Target: restriction endonuclease from Bacillus (the sequence shown may be one domain of it): MEQKIICFSACSSEAYKNFQESVEQPVSVNQLGKNIKVAIQEVDSSLDSVSIWAMRYSPKNQKLWEKIDEGDIALFYGNRKFISYGKIIKTLMCEQTAKNIFGDTIYKLLIIMEKNKAVDQKRDKLWNTFKYSEIARIQGMMIPNIKVQNELLQLHNNNISSLLNDLLEIKDNVG
Starting binder, a 77-residue minibinder: GVEQVMRDFEAAQAAAGTDTQAQPDAQETFLEGMKRLVREDPGIANTPEFRSALRRYLAQFDDPDFTEEDLLRAITR

Predicted structure:
């Protein structure tokens, strides 16, 4: 199973604030509860901070959240553009962490990522790539056309970092 | 009319369910249906029913930067 890109919406003022406080600003692993810390350490014991996102619980959202695979790439949309991405390392339900980070246990569908990297990419670039109309918008979580993603991965020799660099126009810094 | 376009869109959206790859296809169905209505009757864009449909469509995205005027422009372009 190839890695996939998954888009998340952070457009409302509340969603954008949550994004800034837990995704853009990483959370220290040592400040997380034992259950979460152990789960992160099982993946990579060298991580000292992570980015954390969450979906509100509902039966529909749980089914969507269950489609996320560890290793997938989270790509965040807000303020009319794509603004950050990071590798998803763990998904788990935790009411206590939801309360502590997002202020409400309803946000218990957690998505834990390596520290996210900032990007600045126009919606139209991605929508043109995935052949979506100009009025298409993300409803919380969206997996762009997987057939197109797989074709692009093949063109990039199954190297998702190469695909992301091209898609997001990431500038290499040589200094 | 407008009611049928909304019925078709809502059916497509319900059929998509948790298949997020089908959600943009449902959104395209809405756009093409609304464009067809305006082509057949340009005055329909000024009706309360048409404007209510635009607001109903927008409400699902919780995106303050996506406005009724943006959507109308895309439909009438």
């Amino acid at each position: 199973m190839e890695q996939k890109i998954i888009c998340f919406s952070a457009c409302s003022s509340e969603a954008y604030k949550n994004f800034q406080e837990s995704v853009e600003q990483p959370v220290s692993v040592n400040q997380l509860g034992k259950n979460i810390k152990v789960a992160i350490q099982e993946v990579d014991s060298s991580l000292d901070s992570v980015s954390i996102w969450a979906m509100r619980y509902s039966p529909k959202n749980q089914k969507l959240w269950e489609k996320i695979d560890e290793g997938d790439i989270a790509l965040f949309y807000g303020n009319r553009k794509f603004i950050s991405y990071g590798k998803i390392i763990k998904t788990l339900m935790c009411e206590q962490t939801a309360k502590n980070i997002f202020g409400d246990t309803i946000y218990k569908l957690l998505i834990i990522m390596e520290k996210n990297k900032a990007v600045d990419q126009k919606r139209d670039k991605l929508w043109n790539t995935f052949k979506y109309s100009e009025i298409a918008r993300i409803q919380g979580m969206m997996i762009p056309n997987i057939k197109v993603q797989n074709e692009l991965l093949q063109l990039h020799n199954n190297n998702i970092s190469s695909l992301l660099n091209d898609l997001l126009e990431i500038k290499d810094n040589v200094g | 009319g407008v009611e049928q376009v909304m019925r078709d869109f809502e059916a497509a959206q319900a059929a998509a369910g948790t298949d997020t790859q089908a959600q943009p296809d449902a959104q395209e169905t809405f756009l093409e249906g609304m464009k067809r209505l305006v082509r057949e009757d340009p005055g329909i864009a000024n009706t309360p029913e048409f404007r209510s449909a635009l607001r109903r469509y927008l409400a699902q995205f919780d995106d303050p930067d996506f406005t009724e005027e943006d959507l109308l422009r895309a439909i009438t372009r």

The structures and the binding outcomes reported here were all computed; none was measured.

The first variant carried two mutations in the binder, Phe30Tyr in helix 2 and Ala74Leu in helix 5. Compared with the starting design, predicted binding was greatly improved, and this variant became the reference. Phe30 had made only slight contact with the target's Ile135, and Tyr30 made no lasting one. Ala74 had rested against the target's Glu134, whereas Leu74 covered both Glu134 and Ile135. Binder Gln27 also gained contact with Ile135, while Tyr57, Phe66 and Leu71 lost theirs. The larger nonpolar surface of Leu74 may have helped, but the two mutations were not separated.

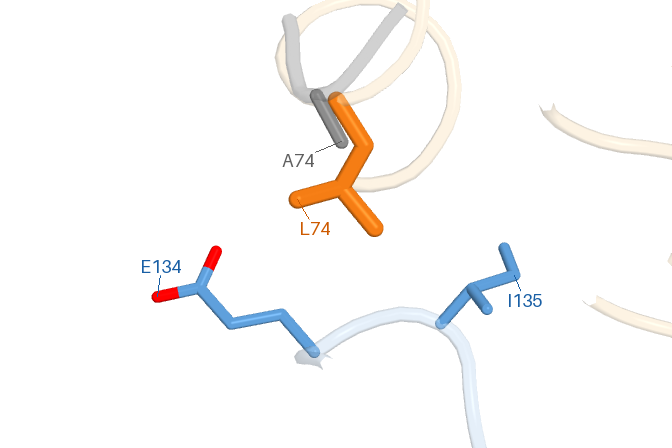
Ala74Leu beside the target's Glu134 and Ile135, with the old side chain in gray, the new one in orange and the target residues in blue. Each close-up shows one of several predicted models, with close polar atoms joined by dashes; the discussion ignores those that don't recur across predictions.

The next variant combined Gly17Ser and Phe61Ser, both in binder loops. It was strongly disfavored by the calculation, and the reference stayed in place. Ser17 gained contact with the target's Lys60, which Gly17 had only grazed. Phe61 had lain against the target's Arg137 and Gln139; Ser61 kept only a faint touch on Gln139, and a hydrogen bond from binder Gln60 to Gln139 was also lost. A likely reason is that a small polar serine cannot replace the broad aromatic surface of Phe61.

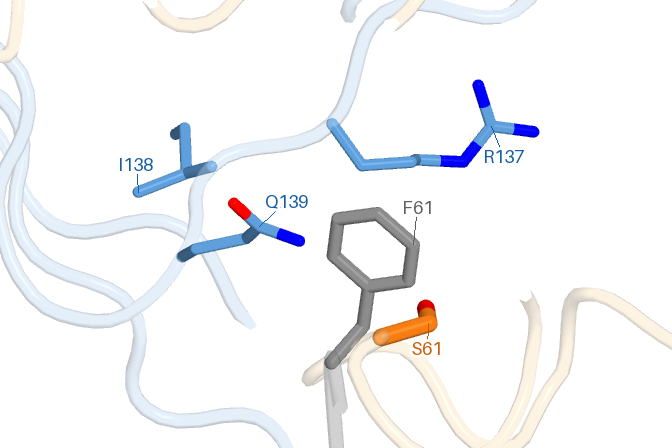
Phe61Ser, shown with the target's Arg137, Ile138 and Gln139.

Pro24Asn and Gln27Ser, both in helix 2, were then tested together. Predicted binding was improved, and the variant became the new reference. Pro24 had sat against the target's Tyr132 and Met142; Asn24 kept Tyr132 and added a side-chain hydrogen bond to the backbone of Ser133. Gln27 had bonded to Gln139 and to the backbone of Arg137, and Ser27 gave up both, keeping only contact with Ile135. Elsewhere, binder Thr18 gained a hydrogen bond to the target's Lys67. The amide of Asn24, which can form a hydrogen bond where proline's side chain cannot, may have contributed.

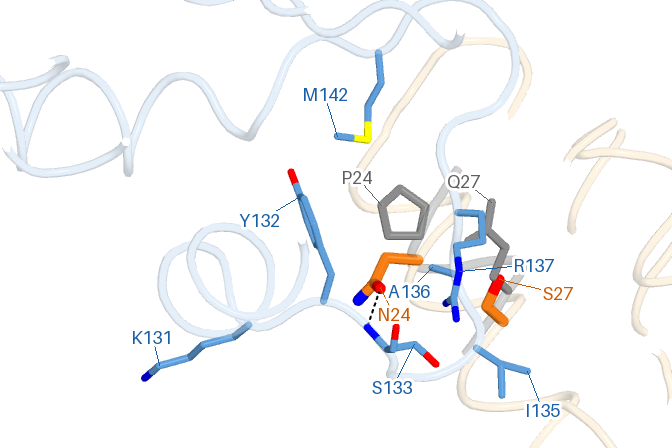
Pro24Asn and Gln27Ser, with the target's Lys131, Tyr132, Ser133, Ile135, Ala136, Arg137 and Met142.

Ala15Arg in helix 1 and Leu74Ala in helix 5 made up the following variant. Predicted binding was essentially unchanged, so the reference was kept. Neither Ala15 nor Arg15 made lasting contact with the target. Ala74 stayed against the target's Glu134 but no longer reached Ile135. The extra contact made by Leu74 therefore seemed to add little, unless Arg15 compensated for its loss.

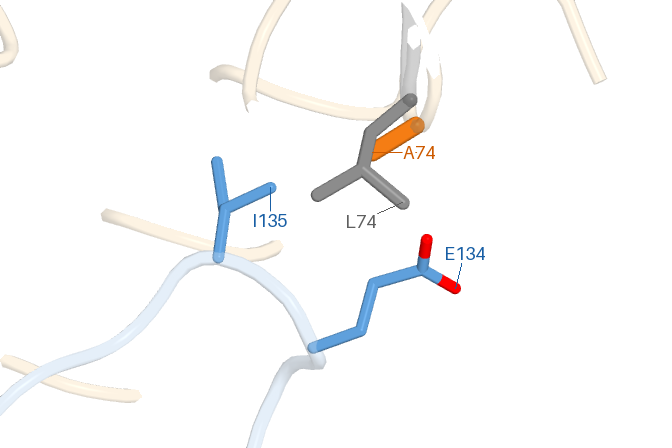
Leu74Ala next to the target's Glu134 and Ile135.

Two neighboring loop residues were replaced by large aromatic ones in the variant with Gly17Trp and Thr18Tyr. The calculation disfavored it, and the reference stood. Trp17 lay against the target's Lys60 and Lys63. Thr18 had touched Lys60 and Leu64 and bonded to Lys67; Tyr18 gave up all three for contact and a hydrogen bond with Lys63. The added bulk probably cost the compact fit of threonine, though either mutation could be responsible.

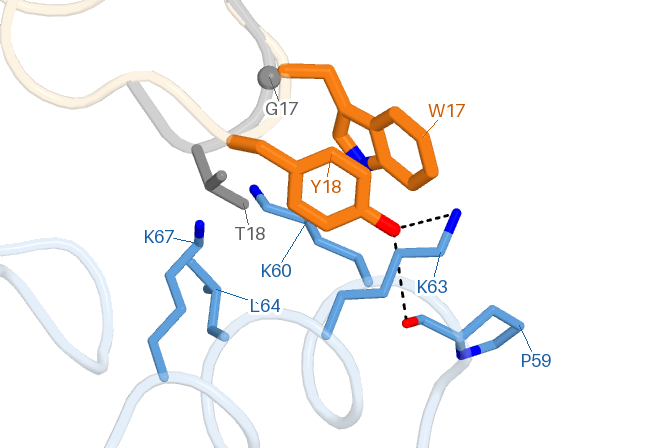
Gly17Trp and Thr18Tyr, with the target's Pro59, Lys60, Lys63, Leu64 and Lys67.

Glu28Ala in helix 2 was paired with Asp70Glu in helix 5. This variant was favored by the calculation and replaced the reference. Glu28 had touched the target's Ser133 and formed a hydrogen bond with it, while Ala28 only brushed it. Residue 70 had no lasting target contact before or after. Binder Lys35 gained a salt bridge with the target's Glu134, and Ser27 lost its contact with Ile135. Removing the negative charge of Glu28 from the neighborhood of Glu134 may have eased repulsion.

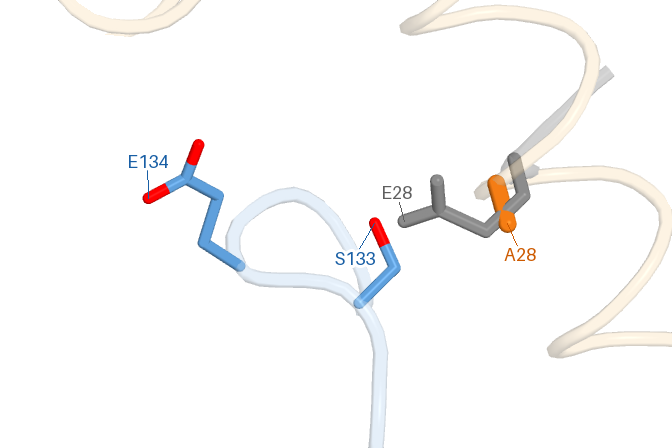
Glu28Ala near the target's Ser133 and Glu134.

Gln21Met in helix 2 and Asp62Glu in a loop came next, and predicted binding was about the same; the reference did not change. Gln21 had made a hydrogen bond to the target's Asn145, which Met21 replaced with side-chain contact. Residue 62 made only light contact with the target's Cys11 and Ser12, whether it was Asp or Glu. It appears that nonpolar contact could stand in for the hydrogen bond at position 21.

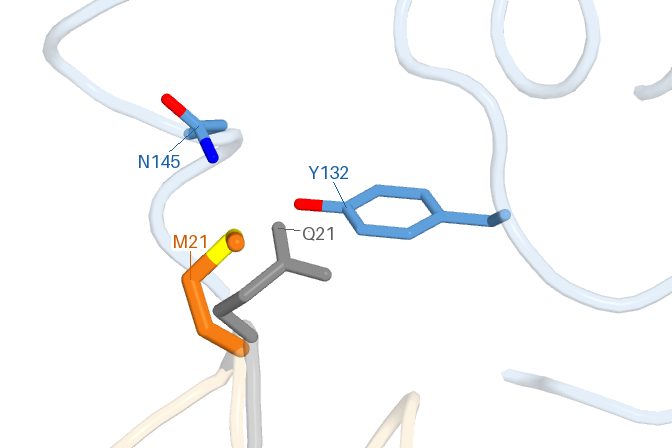
Gln21Met, with the target's Tyr132 and Asn145.

A variant with Pro64Ala in a loop and Leu74Lys in helix 5 was strongly disfavored by the calculation, leaving the reference as it was. Pro64 had rested on the target's Cys11, which Ala64 no longer touched. Lys74 kept contact with the target's Glu134 and Ile135 and formed a salt bridge with Glu134, but it also placed a positive charge near the target's Arg123. Binder Asp65 lost its contact and salt bridge with Arg80, and Thr20 lost its hydrogen bond to the backbone of Ile143. Repulsion between Lys74 and Arg123 may have offset the new salt bridge, although Pro64Ala could also have contributed.

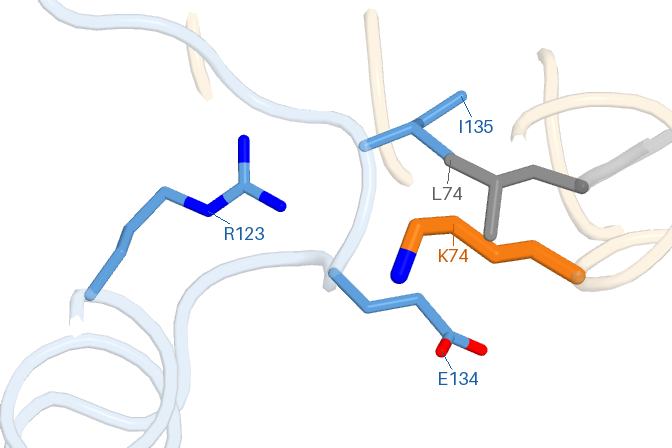
Leu74Lys among the target's Arg123, Glu134 and Ile135.

Thr20Val and Ala28Leu, both in helix 2, were combined next. Predicted binding was reduced, and the reference was retained. Val20 still met the target's Tyr132 and Met142 but lost the side-chain hydrogen bond that Thr20 had made to the backbone of Ile143. Leu28 gained contact with Ser133. The missing hydroxyl group at position 20 is a plausible cause, though the larger residue at position 28 cannot be excluded.

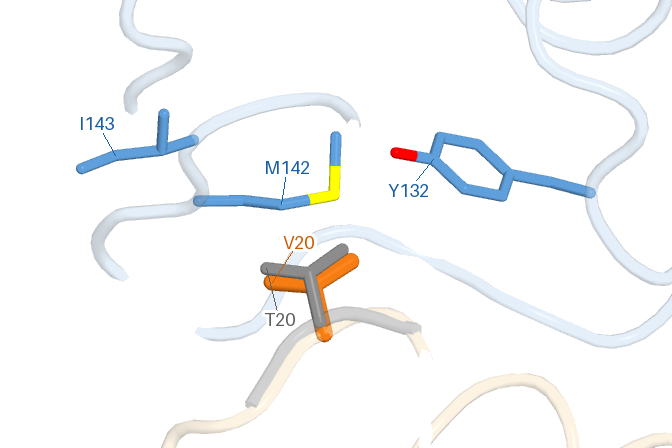
Thr20Val, with the target's Tyr132, Met142 and Ile143.

In the variant with Gln21Asn and Tyr30Phe, again both in helix 2, predicted binding was unchanged within the resolution of the ranking, and the reference remained. Asn21 kept the hydrogen bond to the target's Asn145 and added side-chain contact. Phe30 touched Ile135 just as Tyr30 had. Binder Asp65 exchanged its salt bridge with Arg80 for a backbone hydrogen bond. Both replacements were close in character to the originals, which probably explains the small effect.

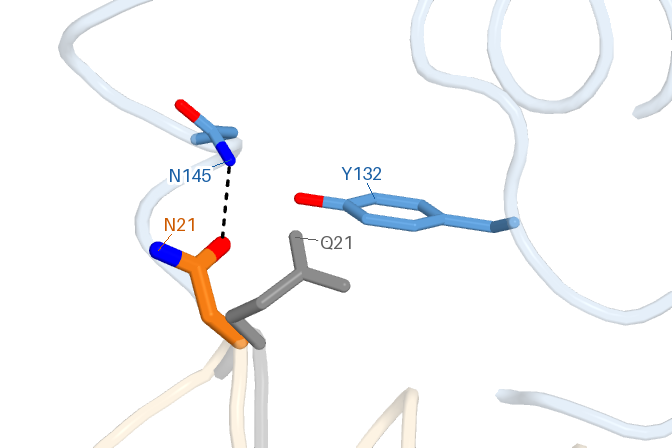
Gln21Asn, with the target's Tyr132 and Asn145.

Asp63Ser and Asp65Phe removed two negative charges from one binder loop. The variant was strongly disfavored by the calculation, and the reference was unchanged. Asp63 had touched the target's Cys11, and Asp65 had formed a salt bridge with Arg80. The model did not settle on a reliable placement for the variant, so its new contacts cannot be read. Loss of the charge facing Arg80 is one possible reason.

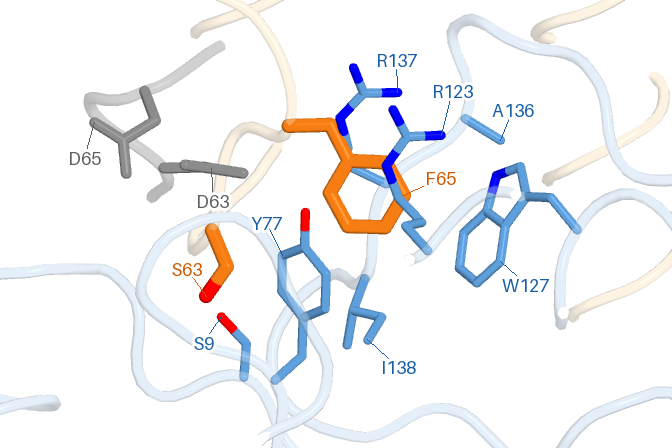
Asp63Ser and Asp65Phe, with the variant laid onto the earlier design's pose, near the target's Ser9, Tyr77, Arg123, Trp127, Ala136, Arg137 and Ile138.

Three mutations were then made at once: Asn24Phe and Leu31Tyr in helix 2, and Gln60Tyr in helix 4. Predicted binding was improved, and the variant became the reference. Asn24 had touched the target's Tyr132 and bonded to the backbone of Ser133; Phe24 instead met Trp127, Tyr132, Ala136, Arg137, Ile138 and Met142. Tyr31 kept Leu31's contacts with Glu134 and Ile135 and added a hydrogen bond to Glu134. Tyr60 lay against Gln139, replacing a backbone hydrogen bond from Gln60. Salt bridges from binder Lys35 to Glu134 and from Asp65 to Arg80 were lost. The wide aromatic contact of Phe24 is a likely contributor, but the three mutations were not isolated.

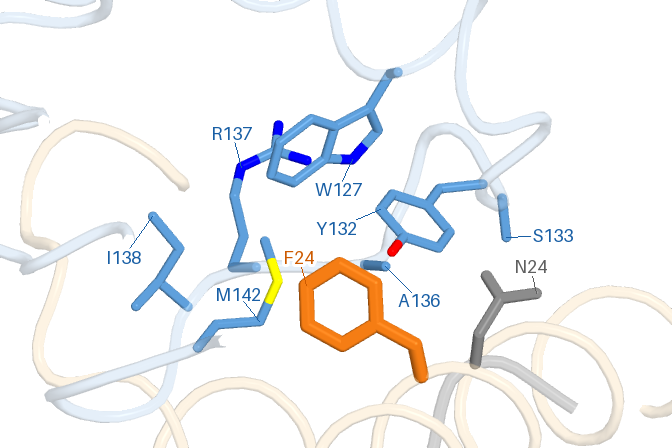
Asn24Phe, surrounded by the target's Trp127, Tyr132, Ser133, Ala136, Arg137, Ile138 and Met142.

Gln13Ser in helix 1 and Phe24Glu in helix 2 were examined together. Predicted binding was reduced, and the reference held. Ser13 lost the hydrogen bond that Gln13 had made to the target's Gln139. Glu24 kept Tyr132 and bonded to the backbone of Ser133, but lost the other contacts of Phe24. A charged side chain probably makes a poor substitute for an aromatic one among these mainly nonpolar neighbors, though Gln13Ser may share the effect.

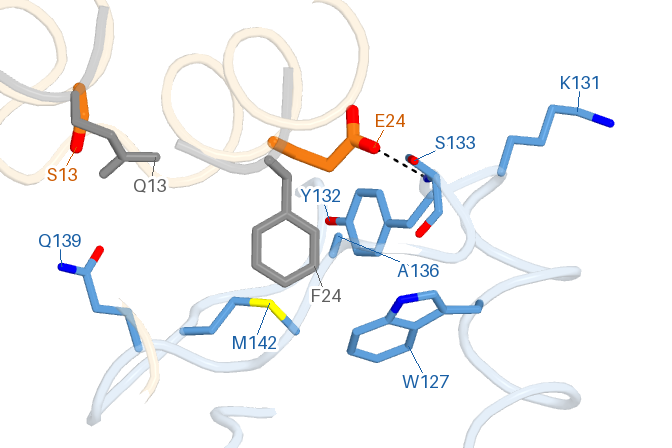
Gln13Ser and Phe24Glu, with the target's Trp127, Lys131, Tyr132, Ser133, Ala136, Gln139 and Met142.

Another triple variant held Gln21Phe and Tyr30Asn in helix 2 and Phe61Tyr in a loop. Predicted binding was greatly reduced, and the reference was kept. Phe21 touched the target's Asn145 without the hydrogen bond of Gln21, Asn30 lost contact with Ile135, and Tyr61 retained Arg137 and Gln139. Binder Tyr60 also lost Gln139. These changes do not clearly account for so large a drop, nor do they show which mutation caused it.

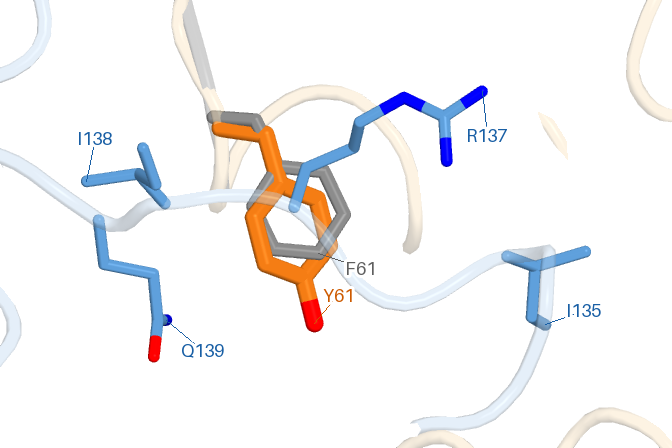
Phe61Tyr, with the target's Ile135, Arg137, Ile138 and Gln139.

Three loop mutations, Thr18Lys, Asp62Tyr and Pro64Met, formed the following variant, which the calculation strongly disfavored; the reference was not replaced. Lys18 stayed near the target's Lys60 and Leu64 and bonded to Asn61, but lost Lys63 and both hydrogen bonds to Lys67. Tyr62 made a backbone-to-backbone hydrogen bond with Ser12, and Met64 touched Cys11 and Ser13. Binder Thr20 and Gln21 lost their hydrogen bonds to the backbone of Ile143 and to Asn145. Adding a positive charge beside several target lysines was probably unfavorable, but the other two mutations may also have mattered.

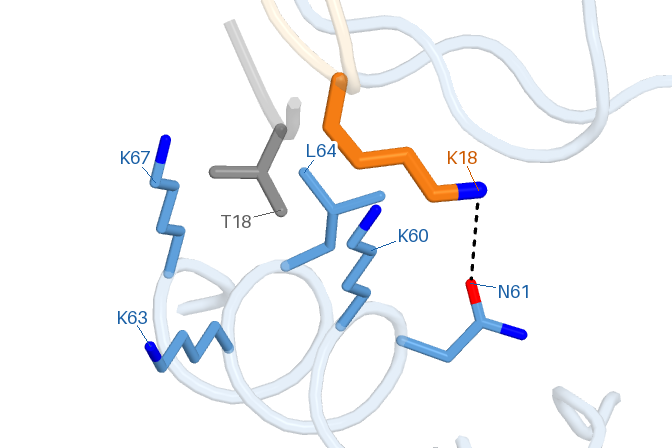
Thr18Lys, with the target's Lys60, Asn61, Lys63, Leu64 and Lys67.

The opposite charge was placed at the same position in a variant with Thr18Glu and, in helix 5, Glu70Trp. Predicted binding was again greatly reduced, and the reference stood. Glu18 kept contact with the target's Lys60 and Leu64 but formed no salt bridge, and the hydrogen bonds to Lys67 were gone. Trp70 made a new contact with Arg137. Binder Gln21 and Tyr57 lost hydrogen bonds to Asn145 and to the backbone of Ile135. The bulk of Trp70 may have disturbed nearby contacts, but the share of each mutation is unknown.

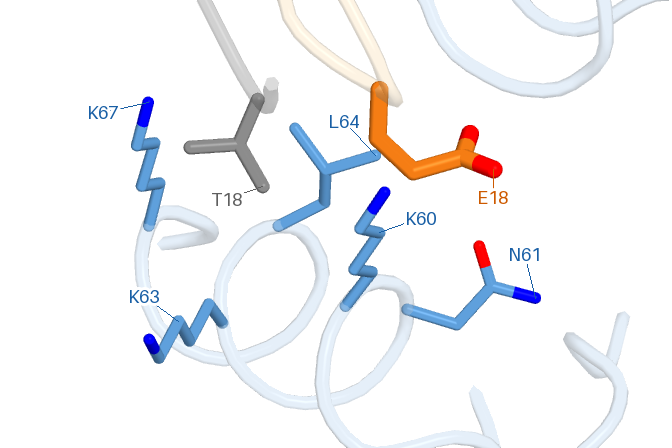
Thr18Glu, with the target's Lys60, Asn61, Lys63, Leu64 and Lys67.

Tyr31Asn in helix 2 was joined by the loop mutations Phe61Lys and Phe66Trp. The calculation strongly disfavored the combination, and the reference was retained. Asn31 bonded to the target's Ser133 and Glu134 and still touched Ile135. Lys61 kept Arg137 but met Gln139 only through a backbone hydrogen bond, and Trp66 kept Ile135 while losing Arg137. Placing the positive charge of Lys61 against Arg137 was probably unfavorable, though any of the three could have contributed.

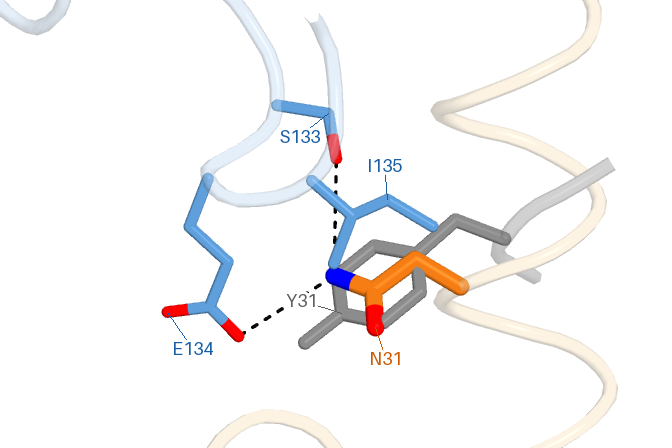
Tyr31Asn, with the target's Ser133, Glu134 and Ile135.

Phe61Asp and Asp62Tyr, adjacent in a binder loop, were tested as a pair. Predicted binding was greatly reduced, and the reference remained. Asp61 kept the target's Gln139 but lost Arg137, while Tyr62 added only a light touch on Ile138 to those on Cys11 and Ser12. Binder Asp63 gained a salt bridge with Arg137, yet Gln13 and Thr20 lost hydrogen bonds to Gln139 and to the backbone of Ile143. Loss of the aromatic surface at position 61 is the likeliest reason, with some doubt because Asp62Tyr was also present.

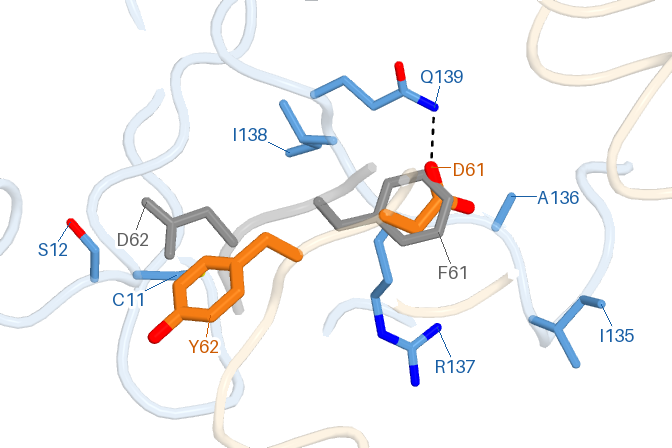
Phe61Asp and Asp62Tyr, with the target's Cys11, Ser12, Ile135, Ala136, Arg137, Ile138 and Gln139.

The best design overall was the variant that introduced Phe24, Tyr31 and Tyr60. It was predicted to bind far better than the starting design.

Final binder: GVEQVMRDFEAAQAAAGTDTQAQFDASATYYEGMKRLVREDPGIANTPEFRSALRRYLAYFDDPDFTEEELLRLITR

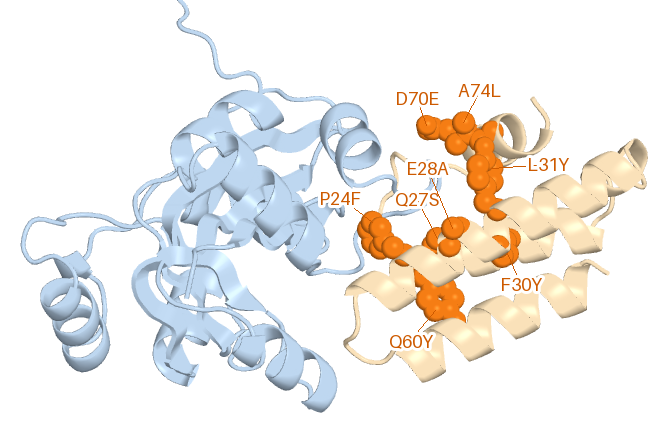
The whole final complex, with the target in pale blue, the binder in pale orange and the side chains that differ from the start as orange spheres.

The predictions favor a binder that covers the target's 132–142 stretch with aromatic and nonpolar side chains. Phe24 made the widest contact there, and Glu was a poorer choice in the variant that carried it. Phe61 should be kept: Ser, Tyr, Lys and Asp all appeared in strongly disfavored variants, although always with other mutations. Tyr31 combined contact with Ile135 and a hydrogen bond to Glu134. At position 30, Tyr and Phe appeared equivalent.

At the target's lysine-rich patch, a compact, uncharged Thr18 is favored; variants with Tyr, Lys or Glu there all fared worse. Thr20 is best kept for its hydrogen bond to the backbone of Ile143. Position 21 tolerated Gln, Asn and Met, while Phe was seen only in a strongly disfavored combination. Near Ser133, small Ala28 is the safer choice.

In the loop facing Cys11, Ser12 and Arg80, the predictions favor keeping Asp63, Pro64 and Asp65, though their separate contributions are unresolved. Position 62 accepted Glu, but Tyr occurred only in strongly disfavored combinations. At position 74, Leu and Ala seemed similar, whereas Lys, close to the target's Arg123, is best avoided. More generally, a new hydrogen bond or salt bridge did not ensure better predicted binding when established contacts were lost.